The surface this nanobody covers is a largely helical face of a Suppressor of forked domain-containing protein from Hexapoda, where nonpolar side chains lie among charged ones. All structures and binding outcomes described here are computed, and none is measured.

Target sequence: MTEERLHIDWGNDKLYRTQKLVEKNPYDLESWSLLLREAQTKHISEVRALYEHLIGIFPNASRYWRIYIEHEVNMLADEIQKL

Starting binder: QVQLQESGGGLVQAGGSLRLSCAASGRTDGIYIMAWFRQTPGKEREFVAAIVLSAGFTLYADSVKGRLTISRGNAKNTVSLQMNVLKPDDTAVYYCAALVREGYPTKAYWGQGTQVTVSS

This is the structural model for those sequences.
């Protein structure tokens, strides 16, 4: 059996299939959009590896960097408020 | 452990400029994002700007775009916040933050803050 490169609990069979699509074709931008929309709803620790993989493929994509660092920064703001 | 030291705060008239600086020391090899937040009394701490240290990628709050600029400083693990065309609404305590990869849970470190006061 082939082991998945990224292990994310999507809780949705469609999203697991979508992840396989981008693993097979990294330039499937529509599939990336679906994954990123869902990723933004999860805790950053669950999806950081996905963002790092995406940035590894597209290191100059300002939109993908923005999604990633917004998620990191938003988690910081939330943690401060709970203190 | 990471220690953050802010500097450059002070009193300035509306329309003026200030440059804040933040230097990280200690176990700094895991820092990947540095950021500025600010807080006014009675309000929640709000995001201002962030930079990815390795890539130089920046993110700004909409309220500060075009007026405030985060950049990497001359020294390693140092960032600055250039603040131009300052308004009384920019009056706040400005906090530096660093995100550090220390195994599974990412850990955030905060400075003590530096006061910026913009008079009308």
């Amino acid at each position: 059996m082939t082991e998945e490169r990224l292990h994310i609990d999507w809780g949705n069979d469609k999203l697991y299939r979508t992840q396989k699509l981008v693993e097979k074709n990294p330039y499937d931008l529509e599939s990336w959009s679906l994954l990123l929309r869902e990723a933004q709803t999860k805790h950053i620790s669950e999806v950081r590896a996905l963002y790092e993989h995406l940035i590894g493929i597209f290191p100059n994509a300002s939109r993908y960097w923005r999604i990633y660092i917004e998620h990191e920064v938003n988690m910081l703001a939330d943690e401060i408020q709970k203190l | 452990q990471v220690q953050l030291q802010e500097s450059g705060g002070g009193l300035v008239q509306a329309g003026g400029s200030l440059r804040l600086s933040c230097a990280a020391s200690g176990r700094t090899d895991g820092i990947y994002i540095m950021a500025w937040f600010r807080q006014t009394p009675g309000k929640e701490r709000e995001f201002v700007a962030a930079i990815v240290l390795s890539a130089g990628f920046t993110l700004y709050a909409d309220s500060v775009k075009g007026r405030l600029t985060i950049s990497r400083g001359n020294a390693k693990n140092t960032v600055s916040l250039q603040m131009n065309v300052l308004k009384p609404d920019d009056t706040a305590v400005y906090y530096c933050a660093a995100l550090v990869r220390e195994g599974y849970p990412t850990k955030a470190y905060w400075g003590q803050g530096t006061q910026v006061t913009v008079s009308s």

Numbering is sequential along each chain and follows no antibody scheme. At the start, the binder's CDR2 lies against target S62, W65, R66, I69 and E70, its framework covers V73, L76, A77, I80 and Q81, and CDR1 and CDR3 reach the charged R48, E52 and E72. Each trial makes substitutions in the incumbent, the best binder so far, and is compared with it.

## Trial 1: A50L/A55V

With A50L/A55V in CDR2, the complex is predicted to be less stable. Leucine 50 packs against target I69 and V73, where alanine only grazed V73, and valine 55 stays on target W65. Elsewhere, binder Y32 loses its hydrogen bond to target R48 and binder F37 leaves target A77, suggesting that the added bulk shifts the fit.

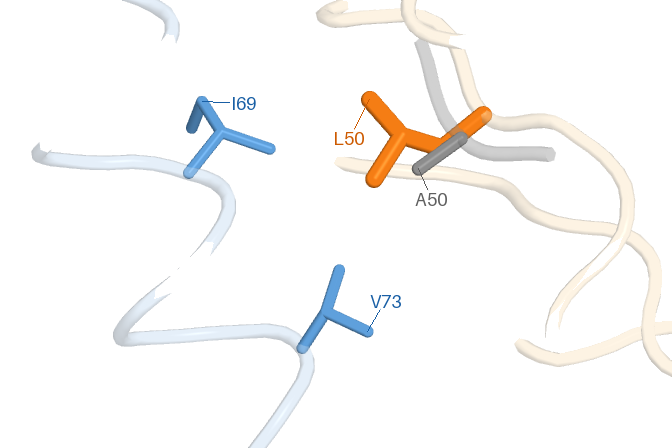
A50L beside target I69 and V73, with the old side chain gray, the new one orange and target residues blue. The close-ups each come from a single predicted structure, whose polar contacts are dashed; the text goes by what most predictions agree on, which may be fewer bonds.

## Trial 2: A35V/T106V

The A35V/T106V variant gains predicted affinity and becomes the incumbent. In CDR1, valine 35 just reaches target L76, where alanine had no steady contact. In CDR3, valine 106 keeps threonine's packing on target R48 but gives up its hydrogen bond, as does binder Y32. Binder K65 also nears the like-charged target R66. Nonpolar contact may outweigh these costs, though neither substitution is isolated.

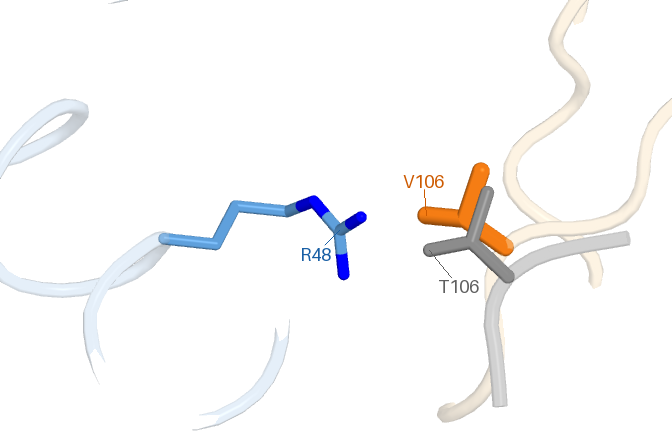
T106V beside target R48.

## Trial 3: A50V/L59F

With A50V/L59F in CDR2, modelled binding holds about steady, and the incumbent stays. Valine 50 turns light contact with target I69 and V73 into packing, while phenylalanine 59 trades target E70 for W65. Binder F57 moves from target R66 and I69 toward N60, and binder I33 leaves target E72, so gains and losses may cancel.

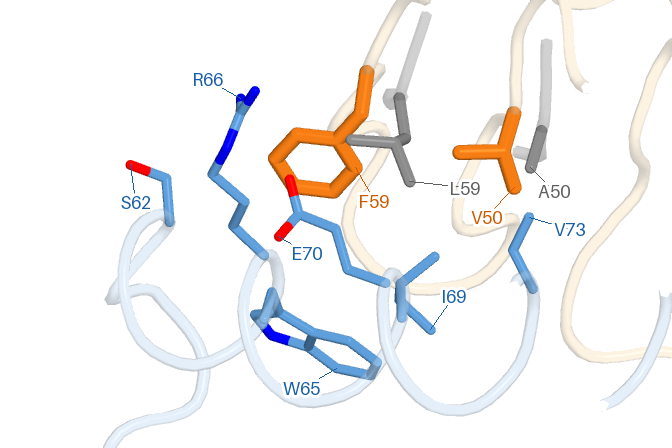
L59F and A50V with target S62, W65, R66, I69, E70 and V73.

## Trial 4: V52G/A108R

The prediction for V52G/A108R is much worse binding. No reliable complex emerges, so the new contacts are unknown. Glycine removes the CDR2 side chain that rested on target W65 and I69, and arginine puts a long, charged group where CDR3 brushed target L76. Either could disrupt a nonpolar contact.

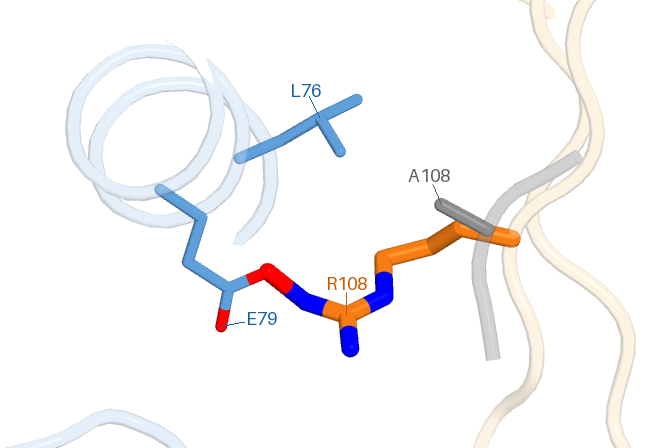
A108R with target L76 and E79.

## Trial 5: L59F/V106G

The computed outcome for L59F/V106G is a loss against the incumbent. Phenylalanine 59 again exchanges target E70 for W65, and binder F57 again loses target R66 and I69. Glycine 106 hardly reaches target R48, on which valine packed. Since L59F was tolerated alongside A50V, suspicion falls on the glycine, although A50V may have compensated earlier.

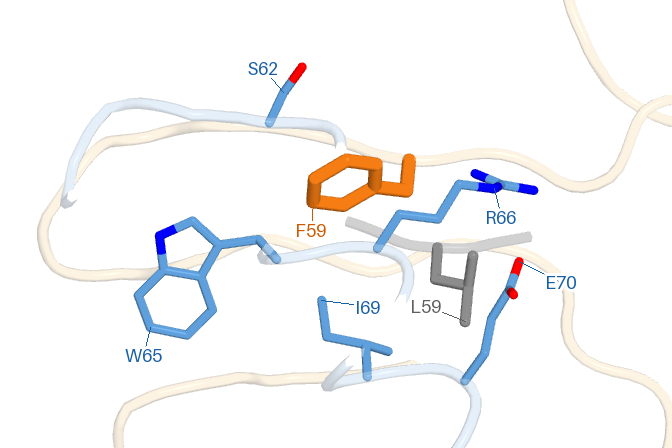
L59F among target S62, W65, R66, I69 and E70.

## Trial 6: F57L/L99F

The F57L/L99F variant is predicted to be a far weaker binder than the incumbent, and the complex cannot be modelled with confidence. In CDR2, F57 spanned target S62, W65, R66 and I69, a breadth leucine may not match. In CDR3, L99 lay against target E72 and L76, where a rigid ring may not fit.

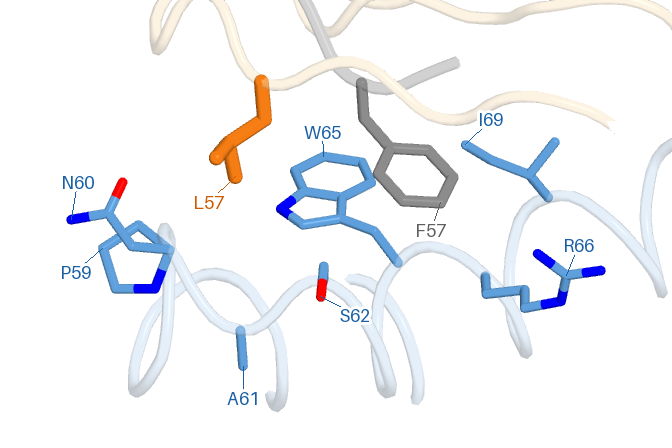
F57L with target P59, N60, A61, S62, W65, R66 and I69.

## Trial 7: A50W/V106E

If the binder acquires A50W/V106E, the modelled complex is less stable. Tryptophan 50 packs on target R66 and I69, but binder V52 loses target I69 and binder A55 loses target W65, as though the ring displaces CDR2. Glutamate 106 makes no steady contact, despite a charge complementary to target R48. A new hydrogen bond from binder Y32 to target Y68 evidently does not compensate.

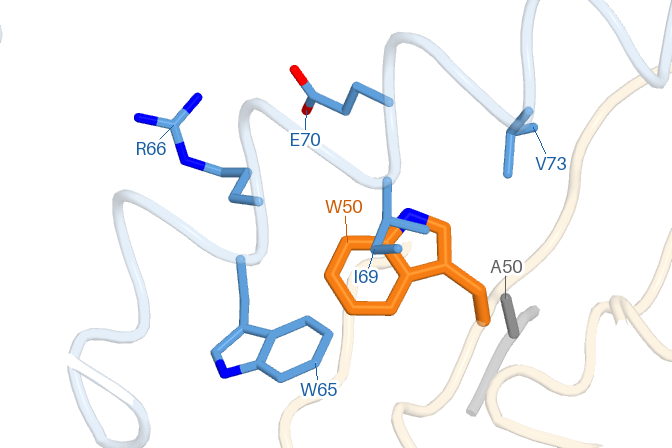
A50W among target W65, R66, I69, E70 and V73.

## Trial 8: A50S/L59I

The A50S/L59I variant loses predicted affinity. Serine 50 skims target I69 and V73 as alanine did, and isoleucine 59 keeps leucine's partners, target R66, I69 and E70. Binder F57 loses target I69, but also did so in the neutral trial 3, so the contacts explain little. Placing a hydroxyl against nonpolar residues may carry a cost.

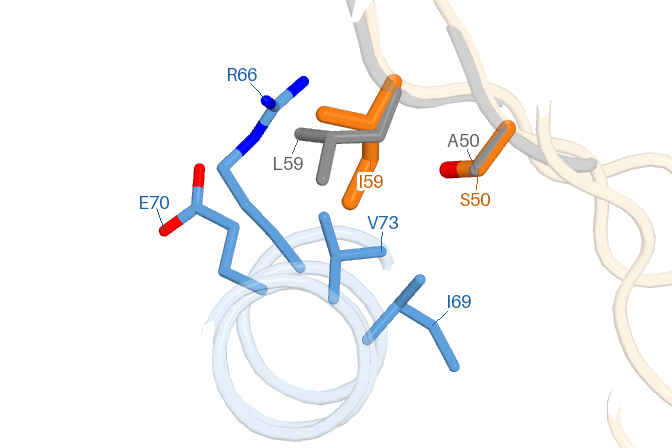
L59I and A50S with target R66, I69, E70 and V73.

## Trial 9: P105S

With P105S, predicted binding improves, and the substitution joins A35V/T106V in the incumbent. Neither proline nor serine at this CDR3 position touches the target steadily, but binder Y32 regains its hydrogen bond to target R48. The benefit is probably indirect: removing proline's backbone constraint may let the loops settle more favorably.

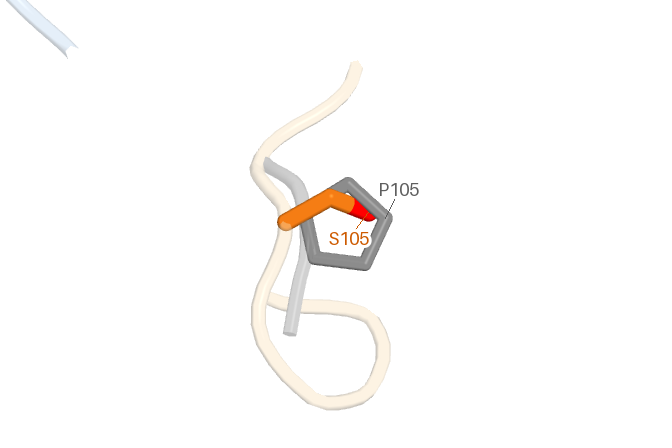
P105S, with no target residue close enough to be drawn.

## Trial 10: A55N/V106S

For A55N/V106S, the likely result is no change in binding, and neither substitution is kept. Asparagine 55 only brushes target P59 and W65, where alanine packed on W65, and binder F57 loses target R66 and I69. Serine 106 still packs on target R48. Binder Y104 gains a backbone hydrogen bond to R48, replacing that from binder Y32, and packs on target A49, perhaps offsetting the CDR2 losses.

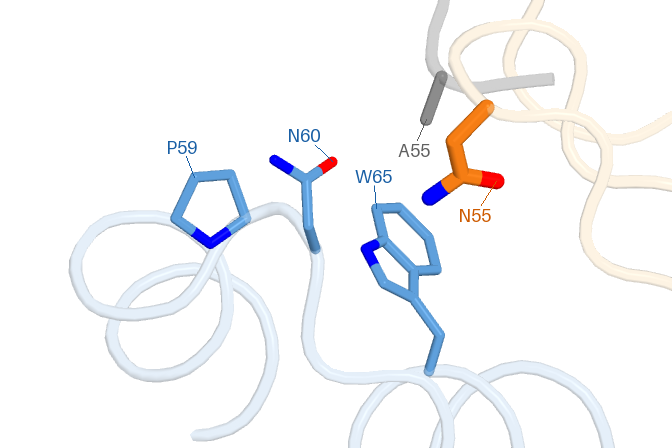
A55N with target P59, N60 and W65.

## Trial 11: Y32L/R101I

Relative to the incumbent, Y32L/R101I is a predicted loss. In CDR1, leucine 32 gives up tyrosine's hydrogen bonds to target R48 and E72 and retains only glancing contacts. In CDR3, isoleucine 101 forfeits the salt bridge to target E52 and finds no steady partner. Aliphatic side chains seem poorly matched to this charged patch, at least in combination.

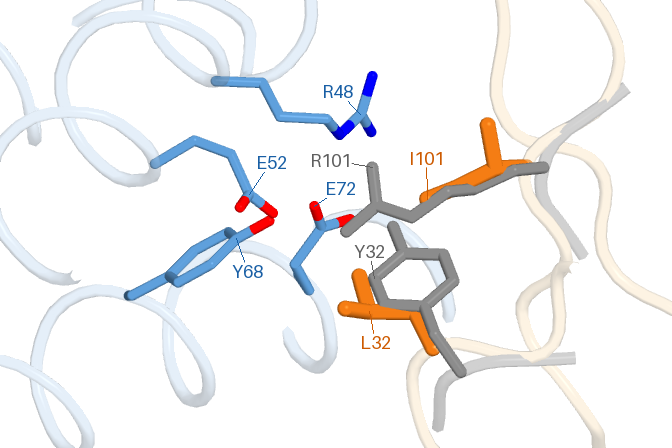
Y32L and R101I with target R48, E52, Y68 and E72.

## Trial 12: R101K

The R101K variant is computed to bind about as well as the incumbent, which keeps its arginine. Lysine preserves the salt bridge to target E52, suggesting that the particular shape of arginine's guanidinium group is unnecessary here.

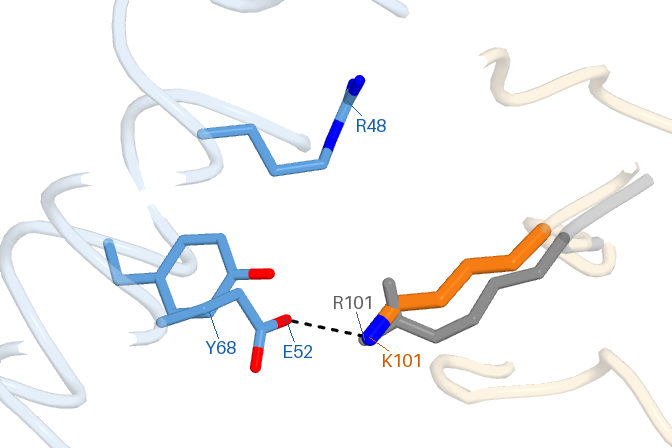
R101K with target R48, E52 and Y68.

## Trial 13: V35I/F57S

With V35I/F57S, the complex is expected to be less stable. Isoleucine 35 packs on target V73, whereas valine grazed L76. Serine 57 retains target W65 but loses S62, R66 and I69. The missing ring is the likelier cause, in keeping with trial 6, although both trials include a second substitution.

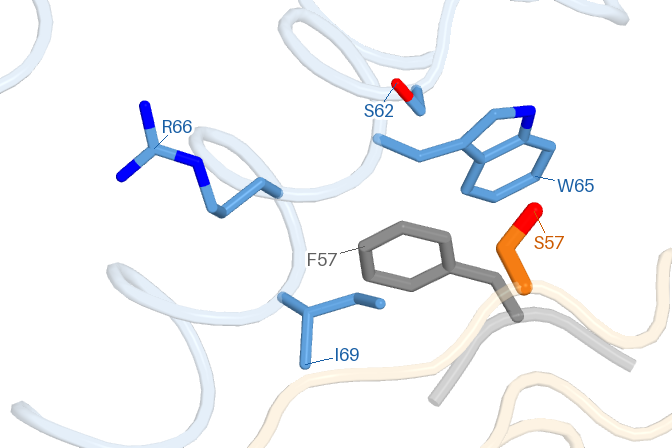
F57S with target S62, W65, R66 and I69.

## Trial 14: Y32F/R101H

The Y32F/R101H variant roughly keeps its predicted affinity and is not carried forward. Phenylalanine 32 cannot make tyrosine's hydrogen bonds and lightly touches target Y68 and E72. Histidine 101 replaces the salt bridge with faint contact to target R48 and E52. These polar bonds thus appear dispensable, and the loss in trial 11 may instead reflect the shape or polarity of the replacements.

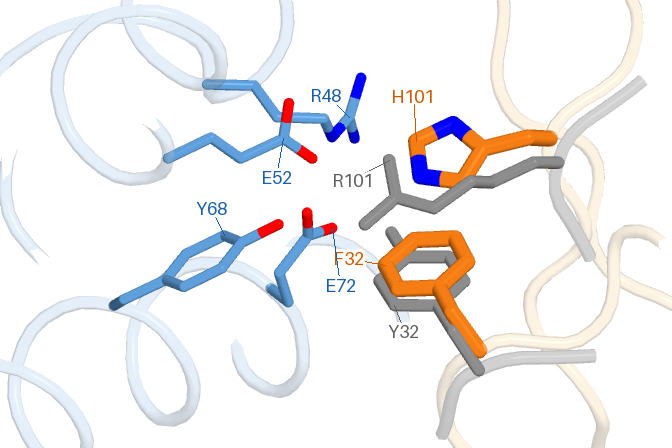
Y32F and R101H with target R48, E52, Y68 and E72.

## Trial 15: L99K/V106L

With L99K/V106L in CDR3, modelled binding improves, and both substitutions enter the incumbent. Lysine 99 exchanges packing on target E72 and L76 for a salt bridge to E72, though it approaches the like-charged target R48. Leucine 106 maintains packing on R48. Binder Y32 loses its hydrogen bonds and rests on target Y68. The salt bridge and the larger nonpolar side chain may each contribute.

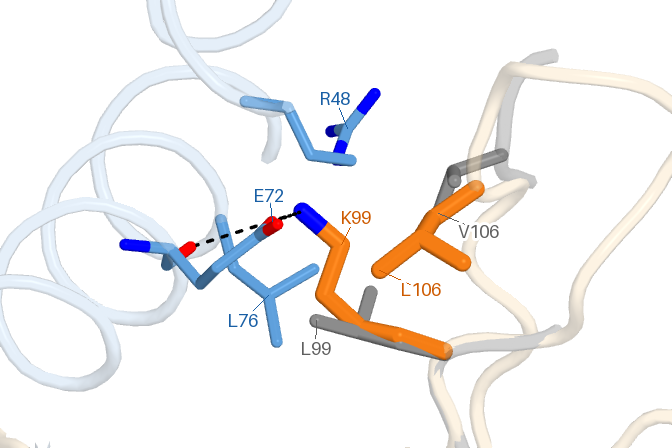
L99K and V106L with target R48, E72 and L76.

## Trial 16: I33Y/Y104F

The prediction for I33Y/Y104F is worse binding. In CDR1, tyrosine 33 adds a hydrogen bond to isoleucine's packing on target E72, while in CDR3 phenylalanine 104 loses a faint contact with target R48. Binder Y32 gains a hydrogen bond to target E52, but the salt bridge from binder K99 to E72 disappears. Tyrosine 33 may be competing with the lysine for that carboxylate.

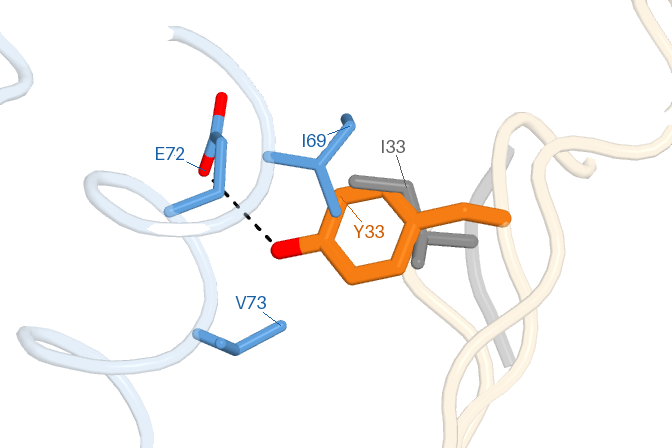
I33Y with target I69, E72 and V73.

## Trial 17: L59D/R101E

The computed outcome for L59D/R101E is a large loss, with no dependable model of the complex. Aspartate replaces a leucine that packed on target R66, I69 and E70, and glutamate replaces the arginine paired with target E52. Each would place a negative charge near a target glutamate, making repulsion a plausible cause.

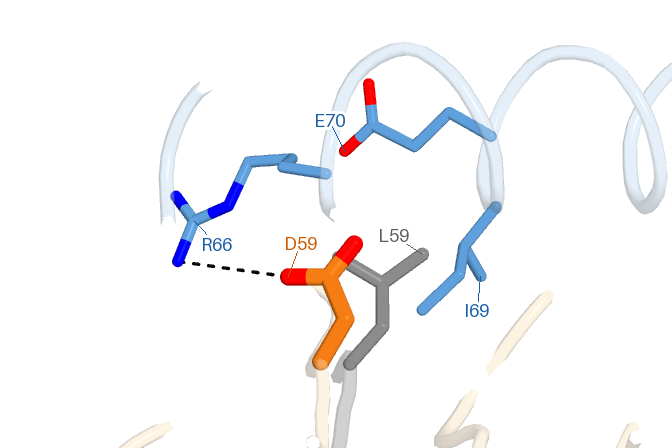
L59D with target R66, I69 and E70.

## The resulting design

The best design is the incumbent from trial 15, which differs from the start by A35V/L99K/P105S/T106L. It is predicted to bind far better than the starting nanobody, and its interface is modelled with confidence.

Final binder: QVQLQESGGGLVQAGGSLRLSCAASGRTDGIYIMVWFRQTPGKEREFVAAIVLSAGFTLYADSVKGRLTISRGNAKNTVSLQMNVLKPDDTAVYYCAAKVREGYSLKAYWGQGTQVTVSS

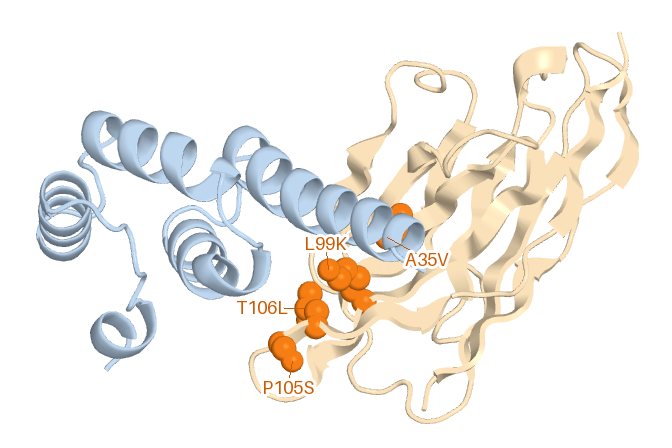
The whole final complex, with the target pale blue, the binder pale orange and the side chains that differ from the start as orange spheres.

## What the target asks of a binder

The predictions favor nonpolar cover along the target's helical face. Binder V52, A55, F57 and L59 enclose target W65 and I69, with an aromatic ring apparently preferred at 57 and alanine sufficient at 50. Binder V35 packs on target V73 and L76. Framework F37, R45, F47 and W110 continue the cover to target I80, and binder E44 hydrogen-bonds to target Q81, though these framework positions are never varied.

At the charged patch, the predictions favor lysine at binder 99 facing target E72, with isoleucine beside it at 33, and valine or leucine at 106 against target R48. Binder 101, near target E52, accepts arginine or lysine, and also histidine when paired with Y32F. An aromatic residue suits binder 32, and serine is preferred to proline at 105.

The predictions discourage acidic residues at binder 59, 101 and 106, glycine at 52 and 106, leucine or tryptophan at 50, phenylalanine at 99, arginine at 108 and tyrosine at 33. These warnings all come from paired substitutions, so each is provisional. More broadly, added bulk or a new hydrogen bond appears to offer little when it displaces contacts nearby.